Our target was a DUF4878 domain-containing protein from Cardiobacterium, and the sequence used may be just one domain of it. The site was a stretch of beta strands, bordered by loops and a little helix.

The target sequence: MKKHLFPLIAALAFPLAHAADSALDAARLFFEAVRDQQGAAAVAQLAIPADQRDAFQKMIDNGDITRIFAEHGGIERFSIDETGVKDTQHQLVRVTVHSKDGNSAPFGDILIIHTDDRGWLVDARSF

The starting binder, a nanobody: DVQLVESGGGLVQPGGSLRLSCAASESGVILPSIAWYRQGPGEQRELVAVITKDGITLYADSVKGRFTISRDNAKNMVYLLMSNLRPEDTAVYYCNRQRLEPWGQGTQVTVSS

Computed backbone of the complex, before any changes:
């Protein structure tokens, strides 16, 4: 962490530290928000056309994604792994859902993109 | 969900080429972002390449410069052109959506002299 990471302010001279630092961080923030049905937080980590933002947020708030895993007691956590398939502006990460009954299943290989103004974001084209 | 059907595999000598095809089993299905995966003997299934529905392509390092993924939206097909094939490319190749299940039967590629 610590010193060389300092308070992750994007503000000053150092760009990367504050926005999602990596594709893995972007995915983690997004999928945690999905698990917790926090649509606004999820959309904040999402590259999505502006006219689709409210519908996607509502889908998450309403539990439309999390309901898929209700037969397994709900989502306990997601794990995020690198796939190695990437270029300078795109990465695919592998997302595994771990349900509260101990079931684990692939959620998918999810596209994460680097944007000029918001850093790494989950790309809505993965959904 | 849509069933995907892989075809075009076969036996080829090192340095050879093959083109794999990925199609929906049912007509009228518009293919989303599609990825190719492969599973060699005794190995886990690994991601090879992906093409988004708007045409962005990404590749695993092991195939960059040798494999080309493409799509023909008019025919609703996705292709993997494999060139300069090596014995380590021997595997069953699968195409799938990025959600990873269900899997088709795959198409066998064998690179052997």
């Amino acid at each position: 962490m610590k010193k060389h990471l300092f308070p992750l302010i994007a503000a000053l001279a150092f760009p990367l530290a504050h926005a999602a630092d990596s594709a893995l961080d972007a995915a983690r923030l997004f999928f945690e928000a999905v698990r917790d049905q926090q649509g606004a937080a999820a959309v904040a980590q999402l590259a999505i056309p502006a006219d689709q933002r409210d519908a996607f947020q509502k889908m998450i708030d309403n539990g439309d994604i999390t309901r898929i895993f209700a037969e397994h007691g709900g989502i306990e956590r997601f794990s995020i792994d690198e796939t190695g398939v990437k270029d300078t502006q795109h990465q695919l990460v592998r997302v595994t859902v771990h349900s509260k009954d101990g079931n684990s299943a692939p959620f998918g290989d999810i596209l994460i993109i680097h944007t000029d103004d918001r850093g790494w974001l989950v790309d809505a084209r993965s959904f | 969900d849509v069933q995907l059907v892989e075809s075009g595999g076969g036996l080829v000598q090192p340095g050879g080429s093959l083109r794999l095809s990925c199609a929906a089993s049912e007509s009228g299905v518009i293919l989303p972002s599609i990825a190719w995966y492969r599973q060699g003997p005794g190995e886990q299934r690994e991601l090879v390449a992906v093409i988004t529905k708007d045409g962005i392509t990404l590749y695993a390092d092991s195939v960059k410069g040798r494999f080309t993924i493409s799509r023909d939206n008019a025919k609703n097909m996705v292709y993997l052109l494999m060139s300069n094939l090596r014995p380590e490319d021997t595997a069953v190749y699968y195409c799938n959506r990025q959600r990873l299940e269900p899997w088709g039967q795959g198409t066998q590629v064998t690179v052997s002299s």

Every structure here was computed, and each outcome reflects a prediction about the interface rather than a measured affinity. Residues are numbered sequentially along each chain, without an antibody numbering scheme.

On the target, the strands carried His90, Leu92, Arg94 and the run from Pro106 to Leu111. A loop supplied Thr83, Val85, Lys86 and Asp87, and the helix added Arg125 and Ser126. The starting nanobody met this surface with its CDR2 and CDR3 loops and with its framework, where Leu47 lay against the target's Thr83, Val85 and Leu92, and Tyr37 hydrogen-bonded to the target's Asp109. Each step changed the nanobody, working from the best design so far.

## Step 1: Asp54→Tyr

We begin in CDR2 with Asp54→Tyr, which came out far behind the starting design in the prediction. The aspartate had rested against the target's Arg125 and formed a salt bridge with it. Tyrosine still touched the arginine but had no negative charge to offer. Meanwhile the binder's Leu58 and Leu100 lost packing, and its Arg99 approached the like-charged Arg94 of the target. The missing salt bridge was a likely cause, though these other shifts may have contributed.

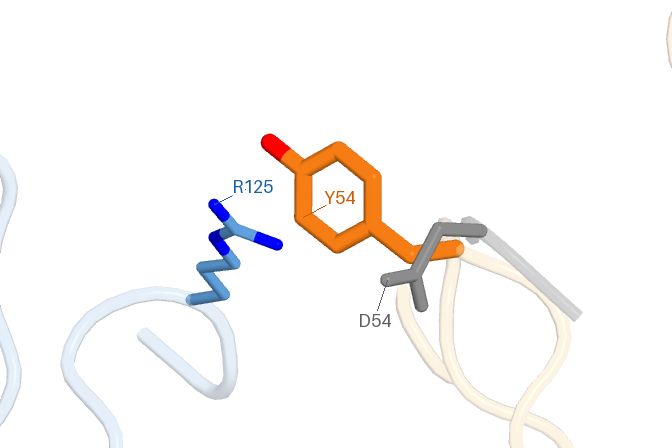
Asp54→Tyr beside the target's Arg125, with the old side chain in gray, the new one in orange and the target in blue. These views use one predicted model apiece and draw its polar contacts as dashes; a bond that most other predictions lack is treated as absent in the text.

## Step 2: Leu58→Phe

Leu58→Phe, also in CDR2, landed far behind the start. Leucine had nestled among the target's Lys86, Asp87, His90 and Leu92, where loop meets strand. With phenylalanine the binder could not be placed reliably, so there were no new contacts to read. A rigid ring may have been too bulky for that spot.

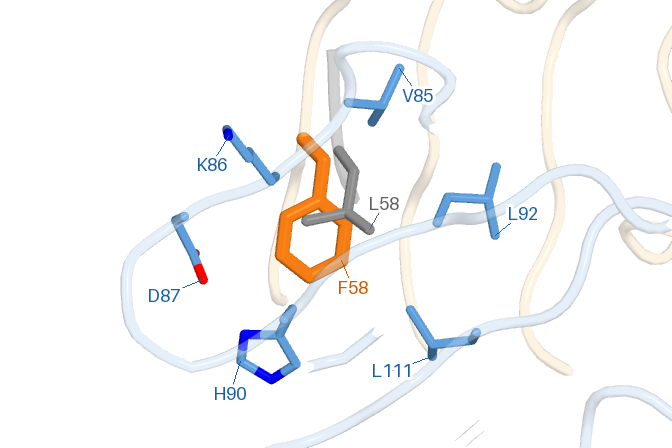
Leu58→Phe with the target's Val85, Lys86, Asp87, His90 and Leu92.

## Step 3: Gln98→Arg

In CDR3, Gln98→Arg came out ahead in the prediction and became the best design so far. Glutamine had hydrogen-bonded to the main chain of the target's Asp109, including a backbone-to-backbone link. Arginine kept that bonding and added packing against the target's Leu92 and Asp109. Its longer reach probably helped; although it brought a positive charge to an aspartate, no salt bridge appeared.

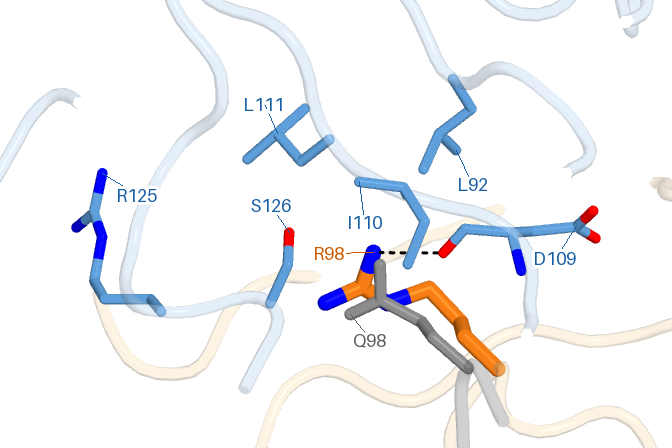
Gln98→Arg among the target's Leu92, Asp109, Ile110, Leu111, Arg125 and Ser126.

## Step 4: Asp54→Leu

With Arg98 carried forward, Asp54→Leu fell far behind. The aspartate had been paired with the target's Arg125, and the leucine variant gave no trustworthy model of the complex. Leucine is roughly similar in shape but nonpolar, which again suggested that the charge mattered.

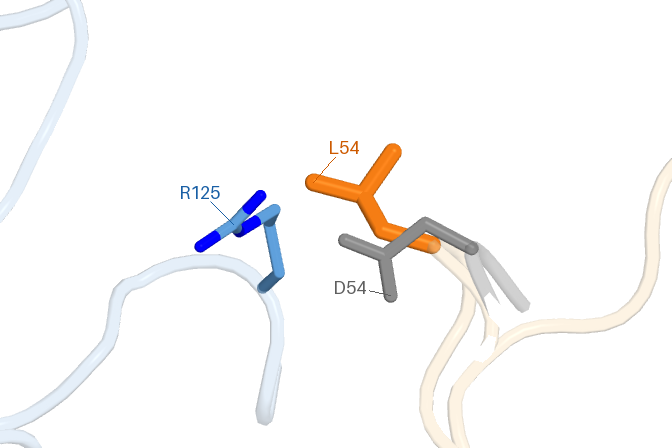
Asp54→Leu next to the target's Arg125.

## Step 5: Leu100→Asn

The prediction put the CDR3 replacement Leu100→Asn far behind the best design so far. Leucine had spread across the target's Arg94, Pro106, Gly108 and Asp109. Asparagine kept only Pro106, hydrogen-bonding to its backbone, while the binder's Glu101 lost touch with that proline. The new polar bond was apparently a poor trade for broad packing.

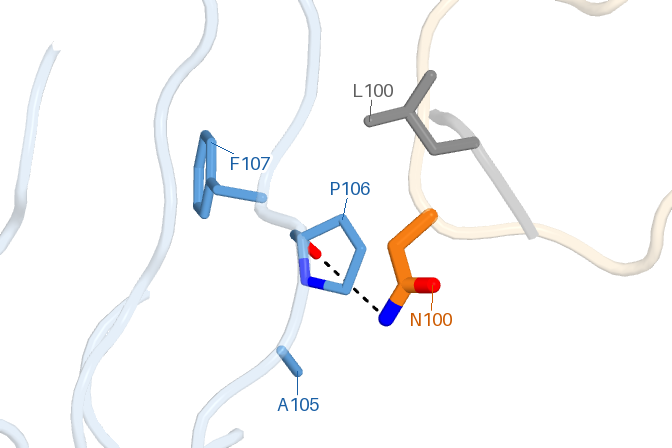
Leu100→Asn near the target's Ala105, Pro106 and Phe107, with the old binder superimposed on the new pose.

## Step 6: Leu58→Gln

Leu58→Gln trailed by a wide margin. Leucine had been sitting against the target's Lys86, Asp87, His90 and Leu92, and with glutamine the binder's placement became uncertain. Since both an aromatic ring and a polar amide had fared badly, this position seemed to prefer a modest aliphatic side chain.

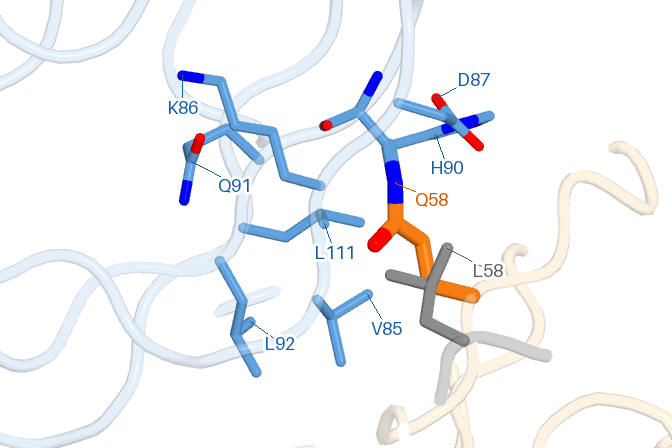
Leu58→Gln with the target's Val85 to Asp87 and His90 to Leu92.

## Step 7: Tyr59→Glu

Next door in CDR2, Tyr59→Glu came out behind in the prediction. Tyrosine had only grazed the target's Val85 and Lys86, and glutamate just brushed Val85. Contacts this faint did not explain the result.

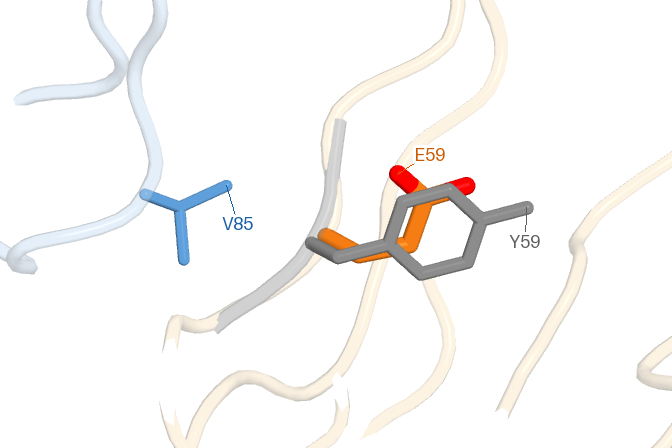
Tyr59→Glu beside the target's Val85.

## Step 8: Arg99→Ser

Arg99→Ser, in CDR3, also finished behind the best design so far. Arginine had hydrogen-bonded to the backbone of the target's Ser126, whereas the short serine merely skimmed the target's Arg94, Pro106 and Asp109. The binder's Arg98 took over the bond to Ser126, but its Leu100 and Glu101 lost packing. Arg99 may therefore have helped to position the rest of the loop.

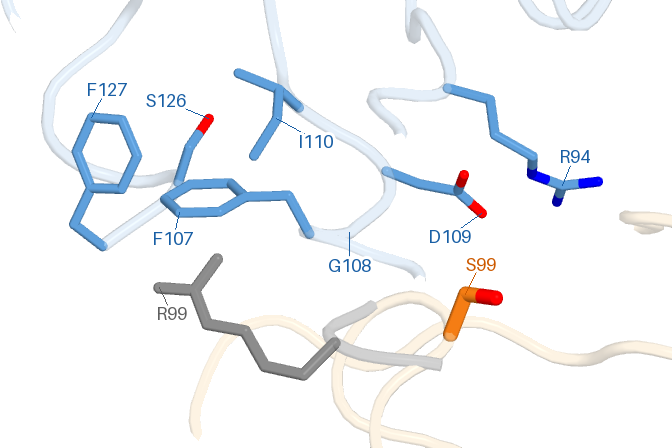
Arg99→Ser with the target's Arg94, Phe107 to Ile110, Ser126 and Phe127.

## Step 9: Ile56→Leu/Leu58→Val

The paired CDR2 replacements Ile56→Leu/Leu58→Val came out ahead in the prediction and joined Arg98 in the best design so far. Position 56 lay against the target's His90 both before and after. At 58, valine kept the target's Lys86, His90 and Leu92 and exchanged Asp87 for Val85. The binder's Tyr59 also gained a backbone-to-backbone hydrogen bond with the target's Lys86.

Perhaps the shorter side chain let the two backbones approach each other. Because the replacements arrived together, however, neither could be given the credit alone.

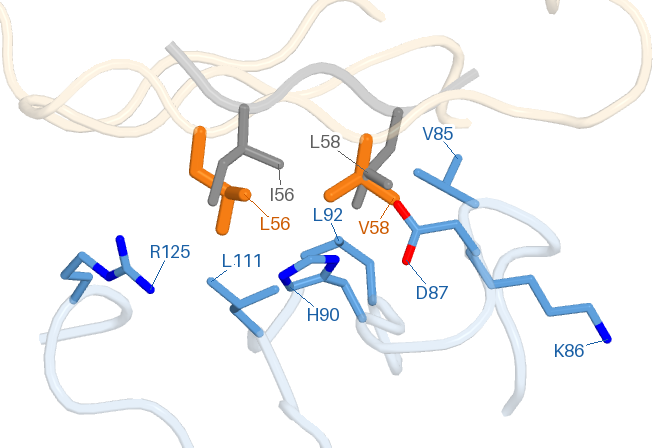
Ile56→Leu/Leu58→Val with the target's Val85, Lys86, Asp87, His90 and Leu92.

## Step 10: Tyr59→Phe

Tyr59→Phe came out about level with that new design and was not kept. The hydrogen bond to the target's Lys86 survived, as one would expect of a bond between main chains. The hydroxyl seemed dispensable, while the earlier glutamate result hinted that the ring, or the absence of charge, was useful.

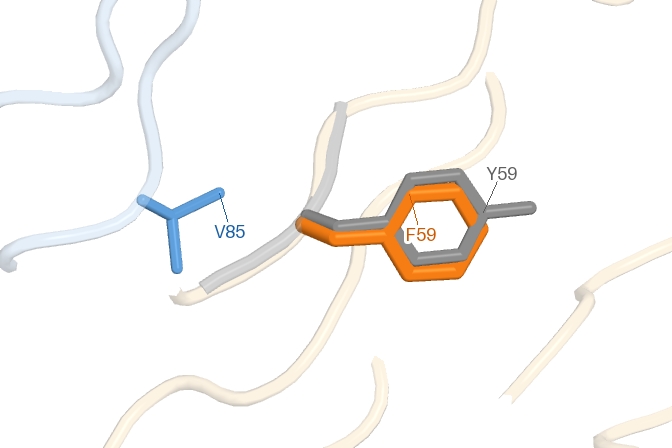
Tyr59→Phe beside the target's Val85.

## Step 11: Leu56→Tyr

With Leu56→Tyr, the design dropped far behind in the prediction. Tyrosine kept leucine's packing on the target's His90 and added hydrogen bonds to that residue and to Asp87. Other hydrogen bonds appeared elsewhere, but there were costs. The binder's Val58 left the target's Leu92, its Tyr59 lost the bond to Lys86, its Arg98 lost a bond to Asp109, and its Arg99 neared the target's positive Arg94. The large ring plausibly made its own bonds at the expense of its neighbors' fit.

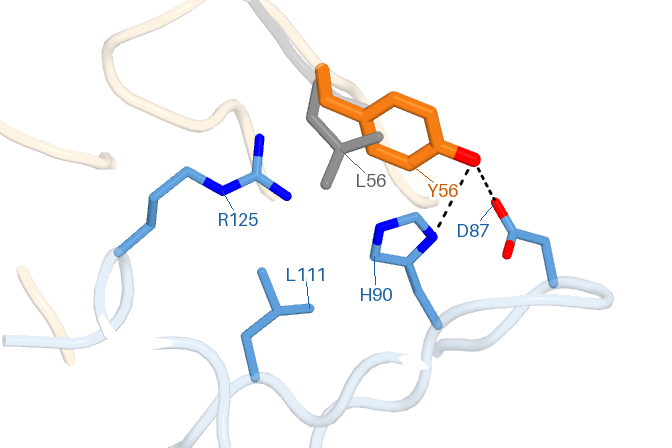
Leu56→Tyr among the target's Asp87, His90, Leu111 and Arg125.

## Step 12: Asp54→Gln

Asp54→Gln ended far behind the best design so far. Glutamine stayed against the target's Arg125 without the salt bridge. The binder's Arg98 lost hydrogen bonds to the target's backbone, and its Arg99 again drew close to the target's Arg94. Aromatic, aliphatic and now polar replacements had all fallen far behind here, and the simplest reading was that each lacked the negative charge.

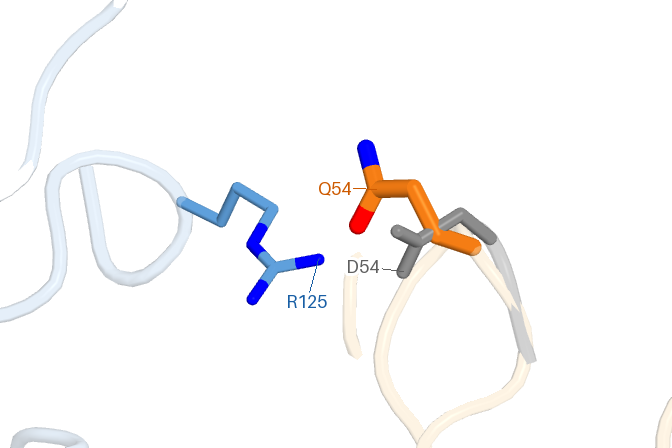
Asp54→Gln next to the target's Arg125.

## Step 13: Val50→Trp

At the start of CDR2, Val50→Trp moved ahead in the prediction and was carried forward. Valine had reached only the target's Leu92, whereas tryptophan covered Leu92, Asp109, Leu111 and Ser126. Its broad indole ring probably filled space that valine had left open.

The surroundings adjusted too. The binder's Ser33 gained a hydrogen bond to the backbone of the target's Arg125. Its Arg98 gained a bond to the target's Phe107 and packing on Ile110, while giving up bonds to Asp109 and Arg125. The link from the binder's Tyr59 to the target's Lys86 also went, so a design could advance without it.

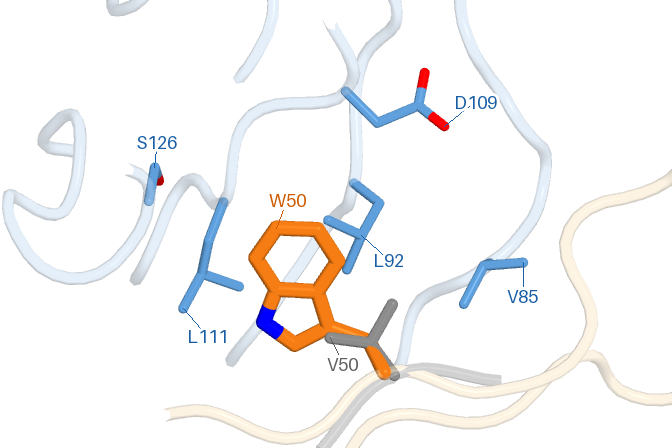
Val50→Trp with the target's Val85, Leu92, Asp109, Leu111 and Ser126.

## Step 14: Thr52→Ile

Against the design carrying Trp50, the CDR2 replacement Thr52→Ile came out far behind. Both side chains touched the target's Arg125, but with isoleucine that arginine lost its hydrogen bond from the binder's Ser33 and its packing with the binder's Asp54. The extra bulk may have disturbed the arrangement around it.

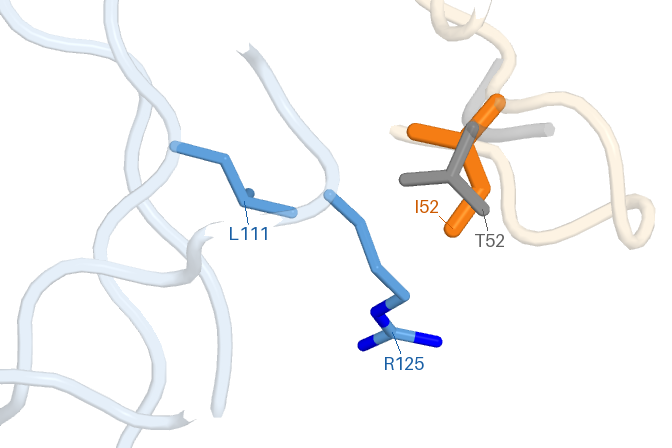
Thr52→Ile near the target's Leu111 and Arg125.

## Step 15: Arg98→Tyr

Arg98→Tyr left the design far behind in the prediction. Arginine had hydrogen-bonded to the backbones of the target's Phe107 and Ser126 while lying against Asp109 and Ile110. Tyrosine kept the main-chain link to Asp109 and touched the target's Phe107, Ile110, Ser126 and Phe127, but made neither of the other bonds. The binder's Arg99 lost packing as well. A ring apparently could not stand in for arginine's hydrogen-bond donors.

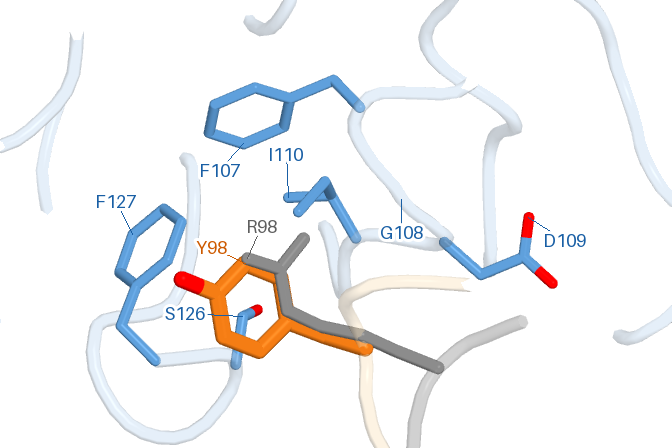
Arg98→Tyr with the target's Phe107 to Ile110, Ser126 and Phe127.

## Step 16: Leu56→Ile/Arg98→Met

Together, Leu56→Ile/Arg98→Met came out far behind the best design so far. Position 56 remained against the target's His90. Methionine preserved the main-chain link to the target's Asp109 and met Gly108, Ser126 and Phe127, but lacked arginine's hydrogen bonds to Phe107 and Ser126. That loss was a plausible cause, although the effects of the two replacements could not be separated.

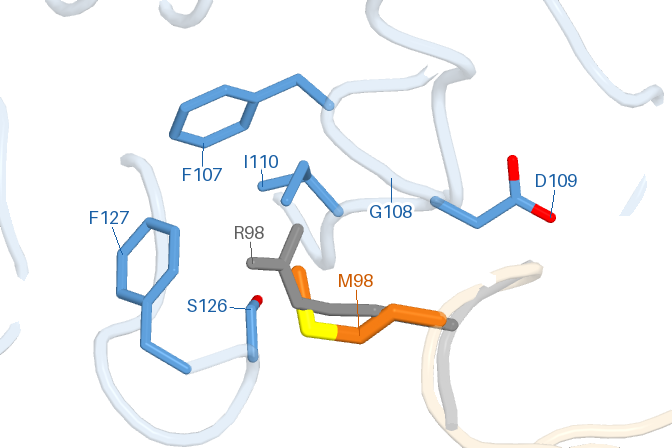
Arg98→Met with the target's Phe107 to Ile110, Ser126 and Phe127.

## Step 17: Arg98→Asn

The prediction placed Arg98→Asn behind. Asparagine lay against the target's Gly108 and Asp109 and hydrogen-bonded to the latter's backbone, but did not reach Phe107 or Ser126. The binder's Tyr59 regained its bond to the target's Lys86, while its Trp50 and Asp54 lost some packing. Polarity without length seemed to do only part of arginine's job.

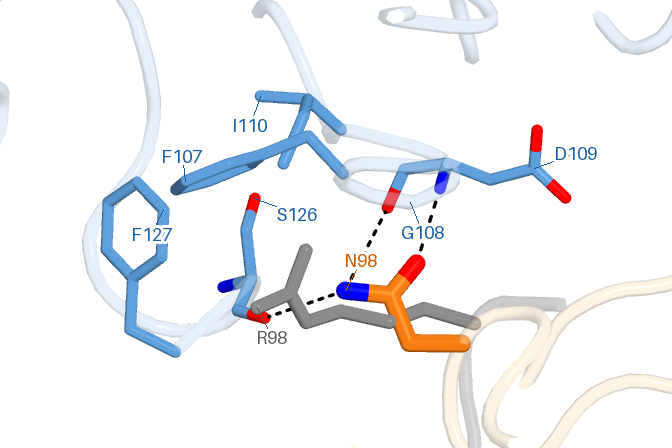
Arg98→Asn with the target's Phe107 to Ile110, Ser126 and Phe127.

## Step 18: Thr52→Ala

Thr52→Ala ran about even with the best design so far, and threonine stayed. Alanine still touched the target's Arg125. Nearby there were both gains and losses: the binder's Trp50, for example, traded the target's Asp109 for Arg125. The binder's Asp54 lost packing on that arginine, just as it had with isoleucine, so that loss alone was unlikely to explain the earlier drop. Small size seemed to matter more than the hydroxyl.

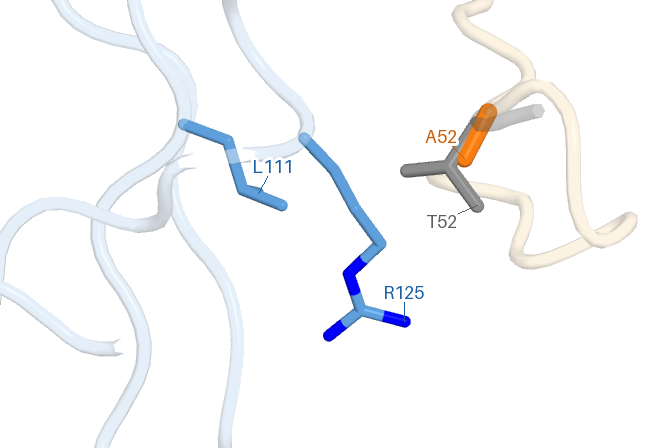
Thr52→Ala near the target's Leu111 and Arg125.

## Step 19: Leu100→Thr

Leu100→Thr came out behind in the prediction. Leucine had by now been resting on the target's Pro106, and threonine made only glancing contact with Phe107 and Gly108. The binder's Trp50 and Arg98 both lost packing on the target's Asp109, and Arg98 also left Ile110. As with asparagine, a shorter, more polar residue appeared to support this edge of the interface less well.

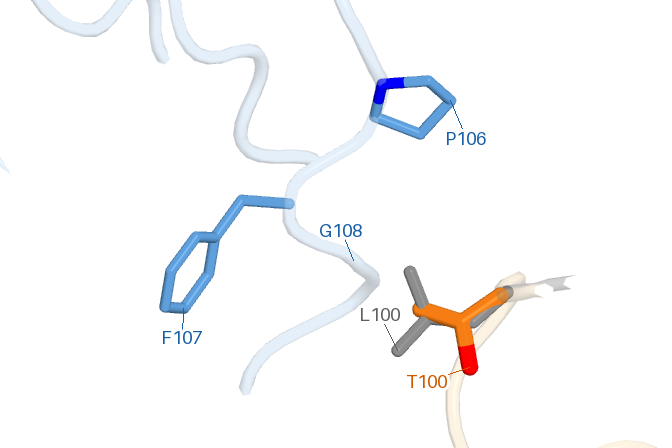
Leu100→Thr beside the target's Pro106, Phe107 and Gly108.

## The resulting design

The best design overall was the one from step 13, carrying Val50→Trp/Ile56→Leu/Leu58→Val/Gln98→Arg. It came out far ahead of the start in the prediction, and its interface was modelled with confidence.

Its sequence: DVQLVESGGGLVQPGGSLRLSCAASESGVILPSIAWYRQGPGEQRELVAWITKDGLTVYADSVKGRFTISRDNAKNMVYLLMSNLRPEDTAVYYCNRRRLEPWGQGTQVTVSS

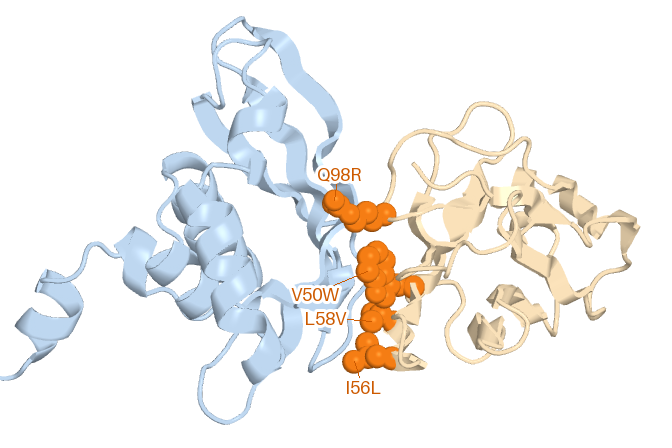
The whole complex, with the target in pale blue, the binder in pale orange and the side chains that differ from the start as orange spheres.

So what did this target want from a binder? At the center, the predictions favored broad packing, with tryptophan at binder position 50 covering the target's Leu92 and Leu111. At 98 they favored arginine, long enough to offer hydrogen bonds to the target's backbone at Phe107 and Ser126. The framework's Tyr37 and Leu47 still contacted the target, though neither was ever varied.

Facing the target's Arg125, the predictions favored a negatively charged aspartate at binder position 54 and a small residue, threonine or alanine, at 52. Around the target's His90 they preferred modest aliphatic side chains, with the binder's Leu56 and Val58 as the best pair tried and either tyrosine or phenylalanine at 59. In CDR3 they preferred keeping Arg99, despite its closeness to the target's Arg94, and keeping Leu100 against the target's Pro106.

The predictions argued against neutralizing binder position 54, adding bulk at 52, placing rings at 56 or 58 or an amide at 58, giving up arginine at 98, and putting short polar residues at 99 or 100. A new hydrogen bond was no guarantee of progress, especially when the packing around it was lost.